Designing a nanobody against an Actinomycetes VOC family protein

The target is a VOC family protein from Actinomycetes: MAIVRPGDLYHLGVVVDDVMTAAHEISEVTGTRWTHPIEFEQWMRFGGIDREIEFVAMYSLDAPHYELIQAIPGTPLGNVTRENAVHHVGYWANDFHADIARLRELGFTEEVLGLDEHLQPWGFAYFLTPGGRRIEIADQSAFEPTWDGFLLAHAQDKT

The starting binder is a nanobody (VHH), numbered sequentially rather than by an antibody scheme: QWQLVESGGGLVQAGGSLRLSCTASGFTGRFYAMGWYRQTAGNEREWVAFIYLSEYTIYADSVKGRFTISRDNAKNTVYLQMNSLKPEDTAVYYCAALRYVFREDSWGQGTPVTVSS

Structure prediction before any mutation:
Amino acid sequence: MAIVRPGDLYHLGVVVDDVMTAAHEISEVTGTRWTHPIEFEQWMRFGGIDREIEFVAMYSLDAPHYELIQAIPGTPLGNVTRENAVHHVGYWANDFHADIARLRELGFTEEVLGLDEHLQPWGFAYFLTPGGRRIEIADQSAFEPTWDGFLLAHAQDKT
Amino acid sequence: QWQLVESGGGLVQAGGSLRLSCTASGFTGRFYAMGWYRQTAGNEREWVAFIYLSEYTIYADSVKGRFTISRDNAKNTVYLQMNSLKPEDTAVYYCAALRYVFREDSWGQGTPVTVSS
């Protein structure tokens, strides 16, 4: 049985040098609506270390969603994504802990693991396929109580 | 150390109303979001209604039009006005508060609501 399904795809992740500029550029072409910049801290495990990383992100309000992440030097999110490339494709987990365990059993490379304040797996993970494609498995509970509520609560144009 | 204290639960006949309240005692800041979950025996908790610091509100489909959430930020208190109650609304209602985006929320001890037919 597959770990995730095509219908679980919820966003395309793009790393940018400035989230406001990138969002504006996309909106001028497509009319895409966005959240305000969201600043947050997230514990992550990568390269054998655990660090609390400061993020600046923006999300598009309509599916299929973009996730714009301001580049974070010295992490797997450190290089700006150019042209129409994506940094990662994000899927909702069915059961976050079981899904990441299954990916490990299948030998996929765990590039990044999100952690809670107690340094336990939480929220999301990036895995690399053998061909180097980056897949995110995300726990929907990180956007409690709902993803749609999270987006609308942070919308620049409150609807 | 702060804690969430719920009140207002009880027994009510179908079609009736209840008003739940929840106060965060011992905390002087403001919460990013506050709201309510409910749980019936043998089932997982389900979210009911939330209100964000921005005043944006969300409701589960099963309660839209019947329940109204509000908050008093000066008192760190959230209220749930439950109208047109149905037997299916019978549950233990838990207050939840999120201090920060992407942080683990805090939970109250729960207040039982029973709606008789």

All structures and binding effects described here come from computation, and none has been measured.

Round 1 makes the mutation I58N in the binder's CDR2, and the result is less likely to bind, by the model. A branched hydrophobic side chain becomes a polar amide. Neither version has a reliable placement on the target, so contacts cannot explain the drop. The starting sequence remains the working design.

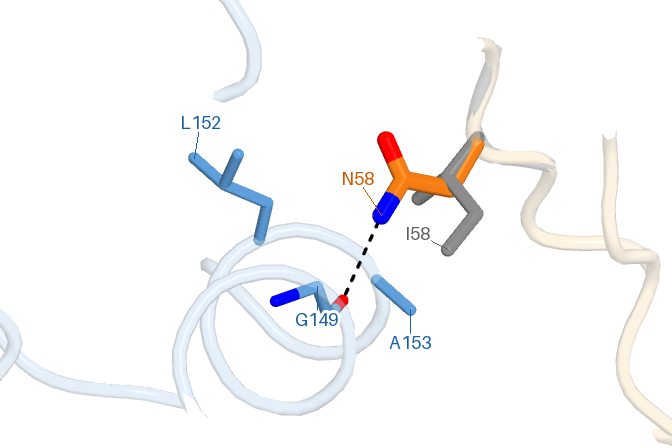
I58N near target G149, L152 and A153, with the old binder laid onto the new pose, the old side chain gray, the new one orange and target residues blue. Only one of the repeated predictions is pictured each time, with dashes for its possible hydrogen bonds; the text follows the consensus of the predictions, so the two can differ.

Round 2 tries S54I, also in CDR2, which is predicted to be harmful. It trades a small hydroxyl side chain for a larger, greasy one. The binder's position is still uncertain, leaving no structural explanation, and the mutation is dropped.

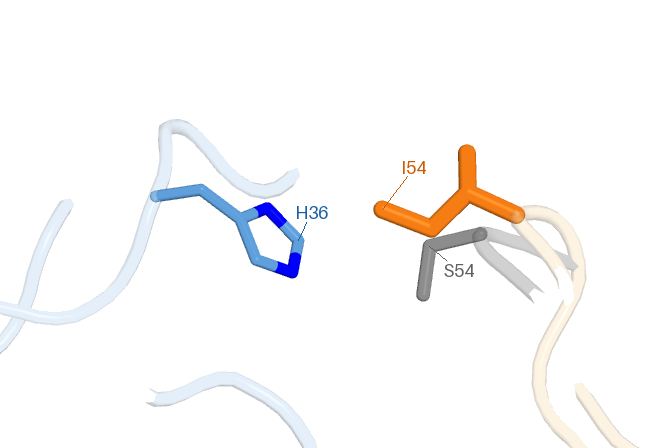
S54I and target H36, with the old binder overlaid on the new pose.

In round 3, S54W comes with F102M in CDR3, and the calculation disfavors the pair. One position gains a bulky ring while the other loses its ring for a flexible chain. There are no trustworthy contacts before or after, and the two effects cannot be separated. Neither is kept.

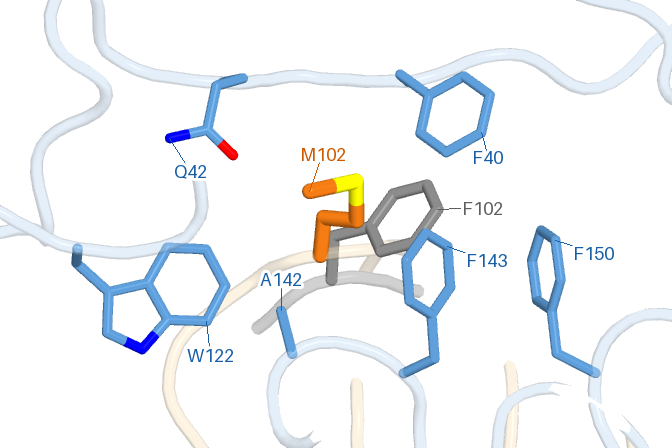
F102M among target F40, Q42, W122, A142, F143 and F150.

Round 4 introduces D105L in CDR3, making the design far more likely to bind, by the model. The nanobody now settles into a defined position, with its L105 resting against target E144. A likely reason is that aspartate would put one negative charge beside another, whereas leucine can lie along the carbons of the glutamate side chain without repulsion. D105L enters the working design.

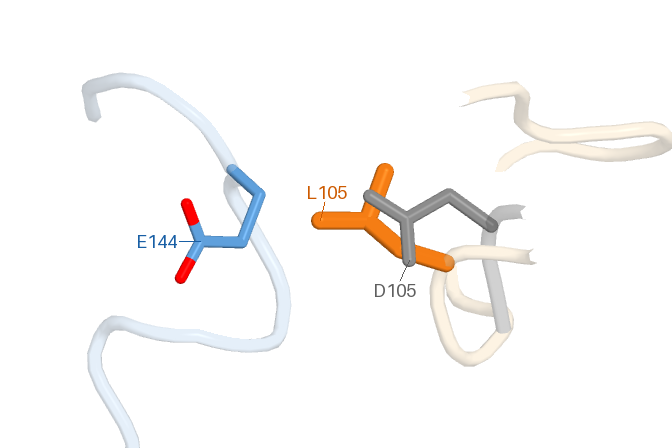
D105L beside target E144.

Round 5 combines Y32N in CDR1 with S54Y and is far inferior by the score. In the working design, binder Y32 both lies against target H154 and hydrogen-bonds to it, while binder S54 bonds to the backbone of target A153. The mutant can no longer be placed reliably. Asparagine may be too short to replace the ring, and tyrosine too large for the serine's spot, but either could be responsible. Both are discarded.

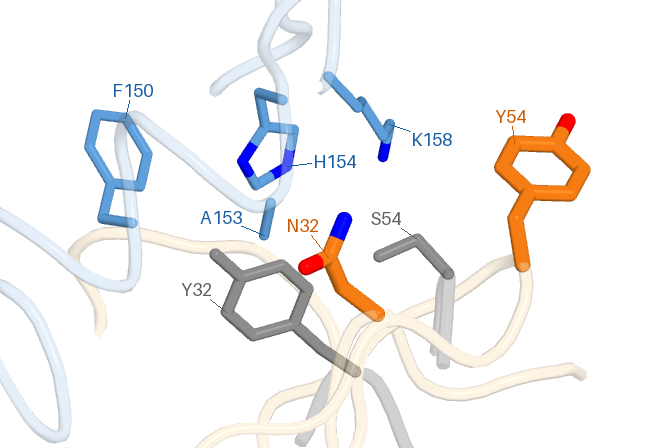
Y32N and S54Y with target F150, A153, H154 and K158.

Round 6 makes Y52A in CDR2 along with F102M and L105N, a set predicted to be very harmful. Beforehand, binder Y52 covers G149 and A153 on a target helix, binder F102 nestles among target F40, A142, F143 and F150, and binder L105 meets target E144. Afterward the model finds no convincing arrangement. Giving up so much nonpolar surface at once probably undoes the fit, though each mutation's share is unknown. The working design stands.

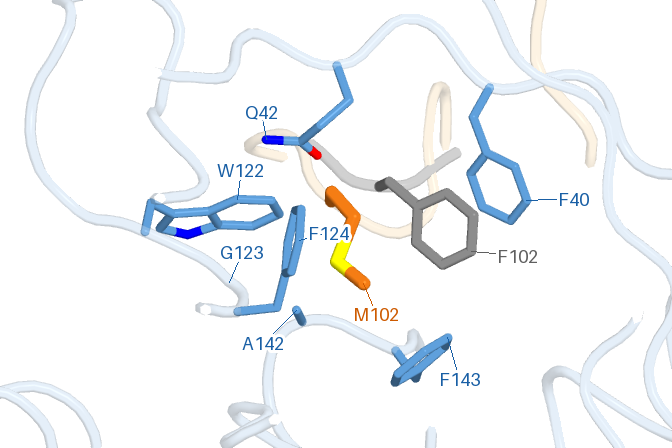
F102M with target F40, W122, F124, A142 and F143 among the surrounding residues.

Round 7 tests L98K in CDR3, which is predicted to be harmless but brings no clear gain. The leucine only grazes target E144, while the lysine hydrogen-bonds to the backbone of target A142 and E144. The new bonds may just repay the cost of taking a charged, flexible side chain out of water. The working design is unchanged.

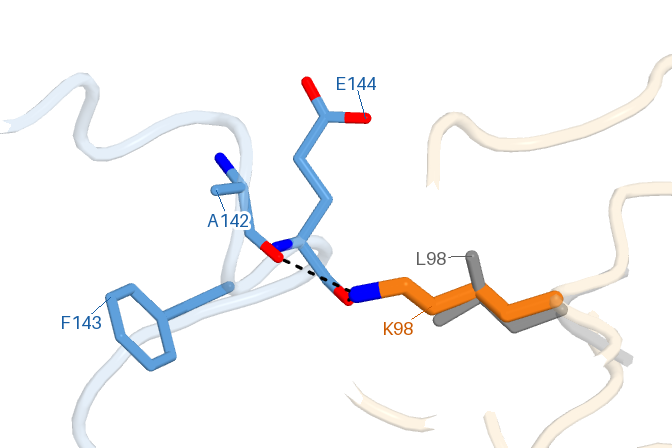
L98K alongside target A142, F143 and E144.

Round 8 tries S54F, and the calculation disfavors it. The serine's hydrogen bond to the backbone of target A153 disappears, and the phenylalanine finds no lasting contact in its place. Together with the isoleucine, tryptophan and tyrosine variants, this suggests that the position has little use for hydrophobic bulk. Serine stays.

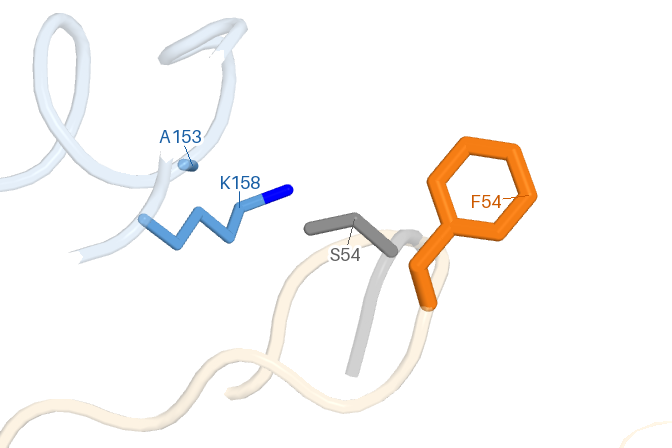
S54F near target A153 and K158.

Round 9 pairs L98K with R103S in CDR3, and the result is superior by the score. Binder K98 bonds to the backbone of target A142, replacing leucine's faint contact with target E144. Binder R103 had salt bridges to target E52 and E117, packing against E117, and a hydrogen bond to the backbone of target E41; serine merely brushes target W122. Since L98K alone makes little difference, R103S appears to supply the gain, at least alongside K98. The lost contacts do not explain this, although holding a long arginine in place may cost more than it returns. Both mutations are carried forward.

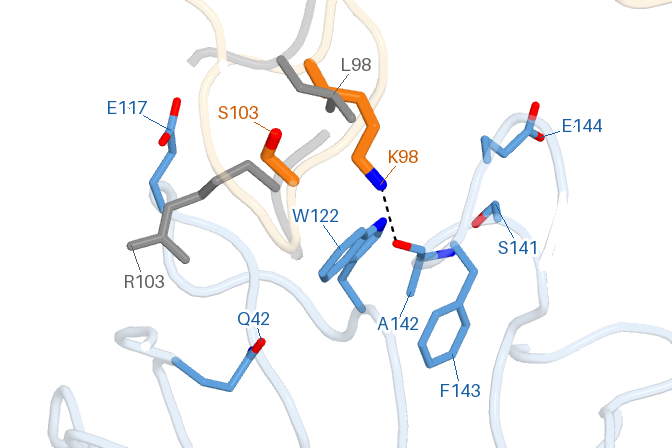
R103S and L98K with target Q42, E117, W122 and S141 through E144.

In round 10, Y52L leaves the binder far less likely to bind, by the model. The tyrosine sits against target G149 and A153, whereas leucine makes only glancing contact with target A153 and H154. Glycine and alanine leave a shallow patch on a helix, which a broad, flat ring plausibly covers better than a branched chain. Binder Y52 is retained.

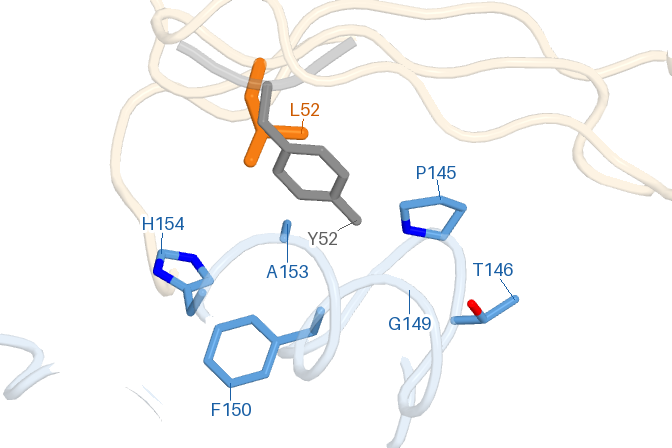
Y52L facing target P145, T146, G149, F150, A153 and H154.

Round 11 makes S54N, which comes out about level by the score. Serine only skims target A153 in the current working design, and asparagine hydrogen-bonds to that residue's backbone. Elsewhere, binder Y100 gains contact with target E117, while binder Y52 loses contact with target G149. A modest polar side chain seems acceptable here, but the mutation is not adopted.

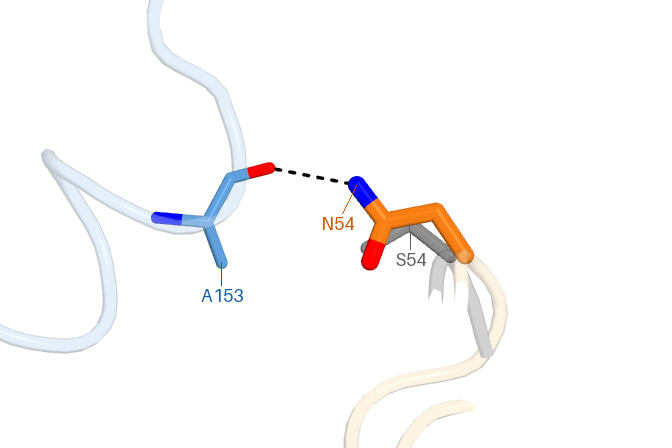
S54N next to target A153.

Round 12 brings R30I and A33G in CDR1 together with E104P in CDR3, and the calculation favors the set. Neither CDR1 position has a consistent target contact before or after. Binder E104 lay against target W122 but put its negative charge near target D116; proline fits against both. Binder Y52 also gains packing against target F150. Relief of charge repulsion is a plausible cause, perhaps helped by a stiffer loop, but indirect effects from CDR1 cannot be excluded. All three join the working design.

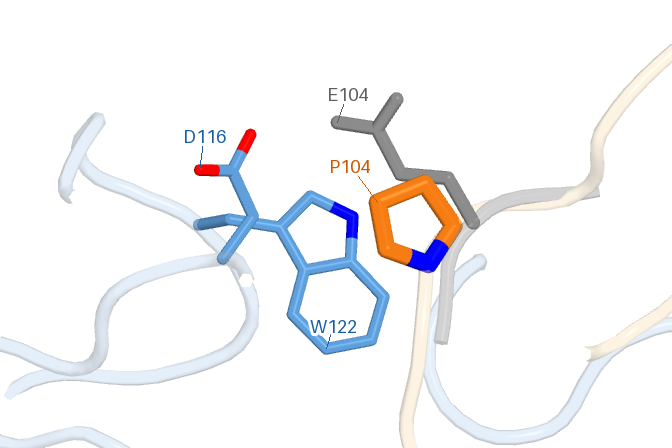
E104P with target D116 and W122.

Round 13 combines Y52F with Y100K and F102L in CDR3, and the design is about as likely to bind as before, by the model. Binder F52 still covers target G149, F150 and A153, though the hydrogen bond to the F150 backbone is gone. Binder K100 forms salt bridges with target E41 and E52, where tyrosine only grazed target E117. Binder L102 keeps contact with target F40, W122, A142 and F143 but loses F150, which binder V101 picks up. The ring at binder position 52 may matter more than its hydroxyl, although gains and losses could be cancelling. None is kept.

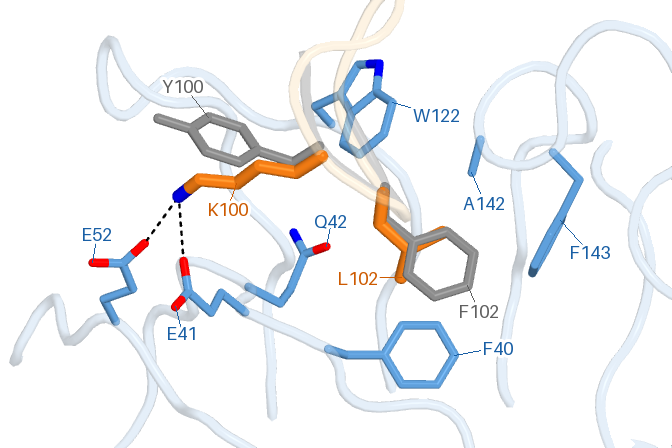
F102L and Y100K with target F40, E41, Q42, E52, W122, A142 and F143.

Round 14 changes CDR3 with K98M, R99Y and S103I, which together are predicted to be harmful. Methionine loses the lysine's bond to the backbone of target A142 and hardly reaches target E144. Binder Y99, like the arginine before it, only skims target E117, and binder I103 lightly touches target E117 and W122. Binder S54 gains a backbone bond to target A153 and binder Y100 meets target E41, evidently without making up the difference. The lost lysine bond may contribute, but the contacts single out no cause. The set is discarded.

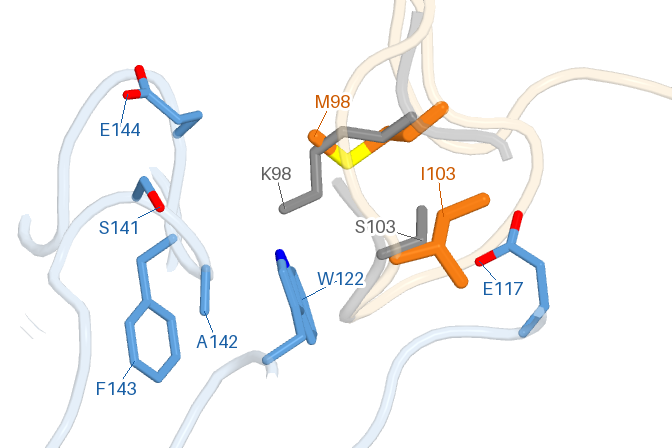
K98M and S103I near target E117, W122 and S141 through E144.

Round 15 tests I58D, which the calculation neither favors nor disfavors. Isoleucine rests on target P145 and G149, while aspartate has only marginal contact with target T146 and G149. New hydrogen bonds from binder S54 and K98 to the backbone of target A153 and E144, respectively, may offset the lost packing. The working design keeps I58.

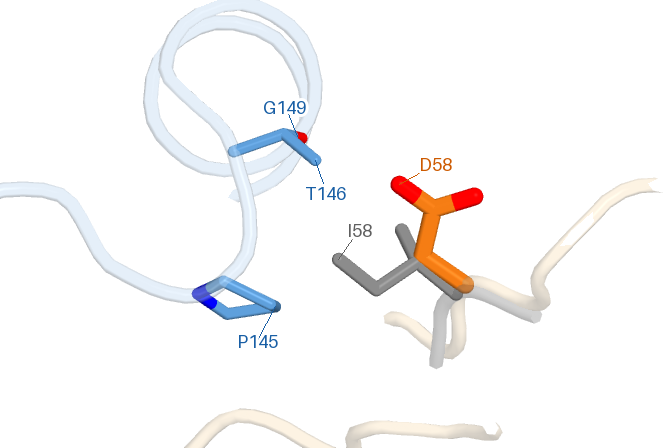
I58D beside target P145, T146 and G149.

Round 16 alters CDR2 with F50H, Y52F and I58H, and the result is inferior by the score. Binder H50 meets target P145 as phenylalanine did. Binder F52 keeps its packing but loses the bond to the backbone of target F150. Binder H58 stays against target G149 and exchanges contact with P145 for a hydrogen bond to T146. Two polar histidines may suit the surface around the target's proline poorly, though no mutation is isolated. None is carried forward.

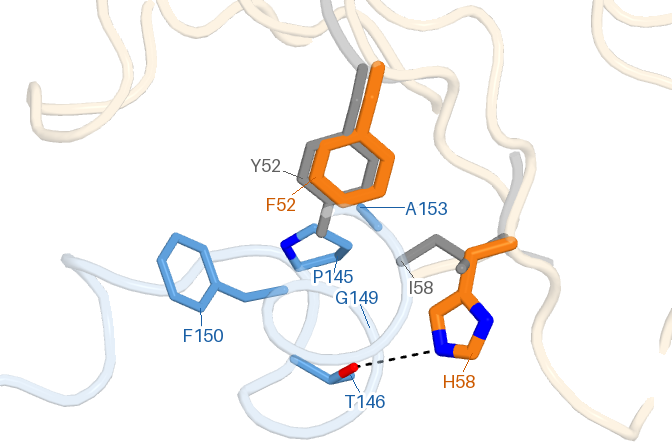
Y52F and I58H with target P145, T146, G149, F150 and A153.

Round 17 makes T57P in CDR2 with R99E and Y100K, a combination predicted to be harmless but of no clear benefit. Binder position 57 has no stable target contact either way. Binder E99 brings a like charge close to target E117, which the arginine only brushed, while binder K100 trades tyrosine's faint contact with E117 for a salt bridge to target E52. The repulsion and attraction may cancel. The working design stays as it is.

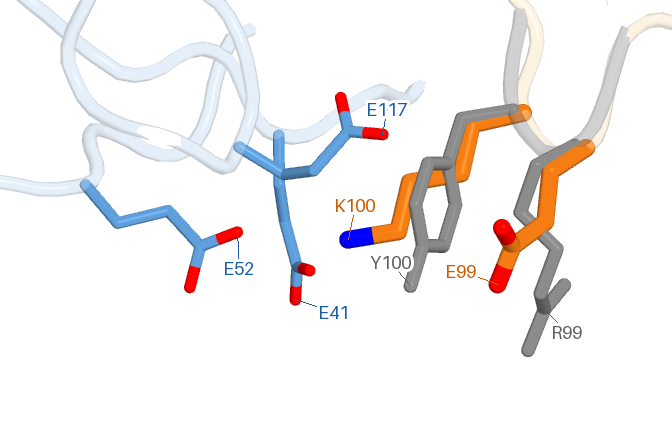
Y100K and R99E near target E41, E52 and E117.

The best design overall is the one from round 12: QWQLVESGGGLVQAGGSLRLSCTASGFTGIFYGMGWYRQTAGNEREWVAFIYLSEYTIYADSVKGRFTISRDNAKNTVYLQMNSLKPEDTAVYYCAAKRYVFSPLSWGQGTPVTVSS

It carries R30I, A33G, L98K, R103S, E104P and D105L. By the model, it is far more likely to bind than the starting nanobody, and its interface is predicted with moderate confidence.

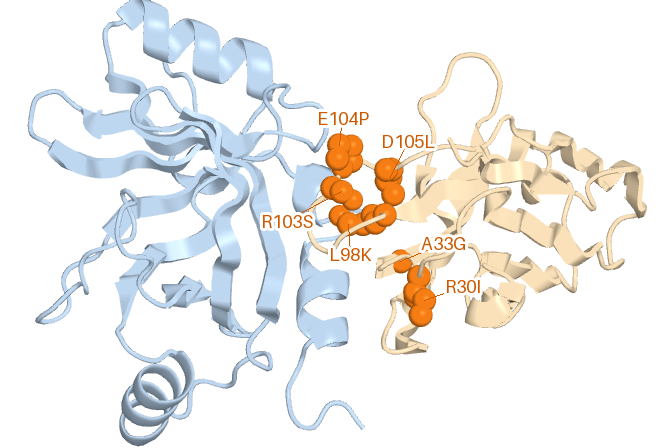
The whole final complex, with the target pale blue, the binder pale orange and side chains that differ from the start as orange spheres.

Against this target, the predictions favor a binder that covers two neighboring surfaces. One is the largely aromatic patch of target F40, W122, A142, F143 and F150, where binder F102 sits, with V101 beside it on F40. A sizeable hydrophobic side chain appears to suit position 102: leucine is tolerated in one combination, while methionine occurs only in disfavored ones. The other is the target stretch from P145 to H154. Here the predictions favor an aromatic ring at binder position 52. Around it, binder Y32 engages target H154, binder Y56 covers target L152 and A153, and binder W47, F50 and I58 gather at target P145. Position 54 does best with a small polar residue, serine or asparagine.

Near the target's acidic residues, the predictions favor uncharged side chains at binder positions 103 to 105: a small serine at 103, proline at 104 against target D116 and W122, and above all leucine at 105 against target E144, which also takes a hydrogen bond from binder framework residue Y37. Lysine at binder position 98 reaches the target backbone but is neutral on its own.

The calculations argue against an acidic side chain at binder position 105 and probably 104, hydrophobic bulk at 54, and loss of the ring at 52. They also give little reason to pursue polar contacts for their own sake, since designs that add salt bridges through K100 come out level, and the design that gives up those of R103 is predicted to bind better.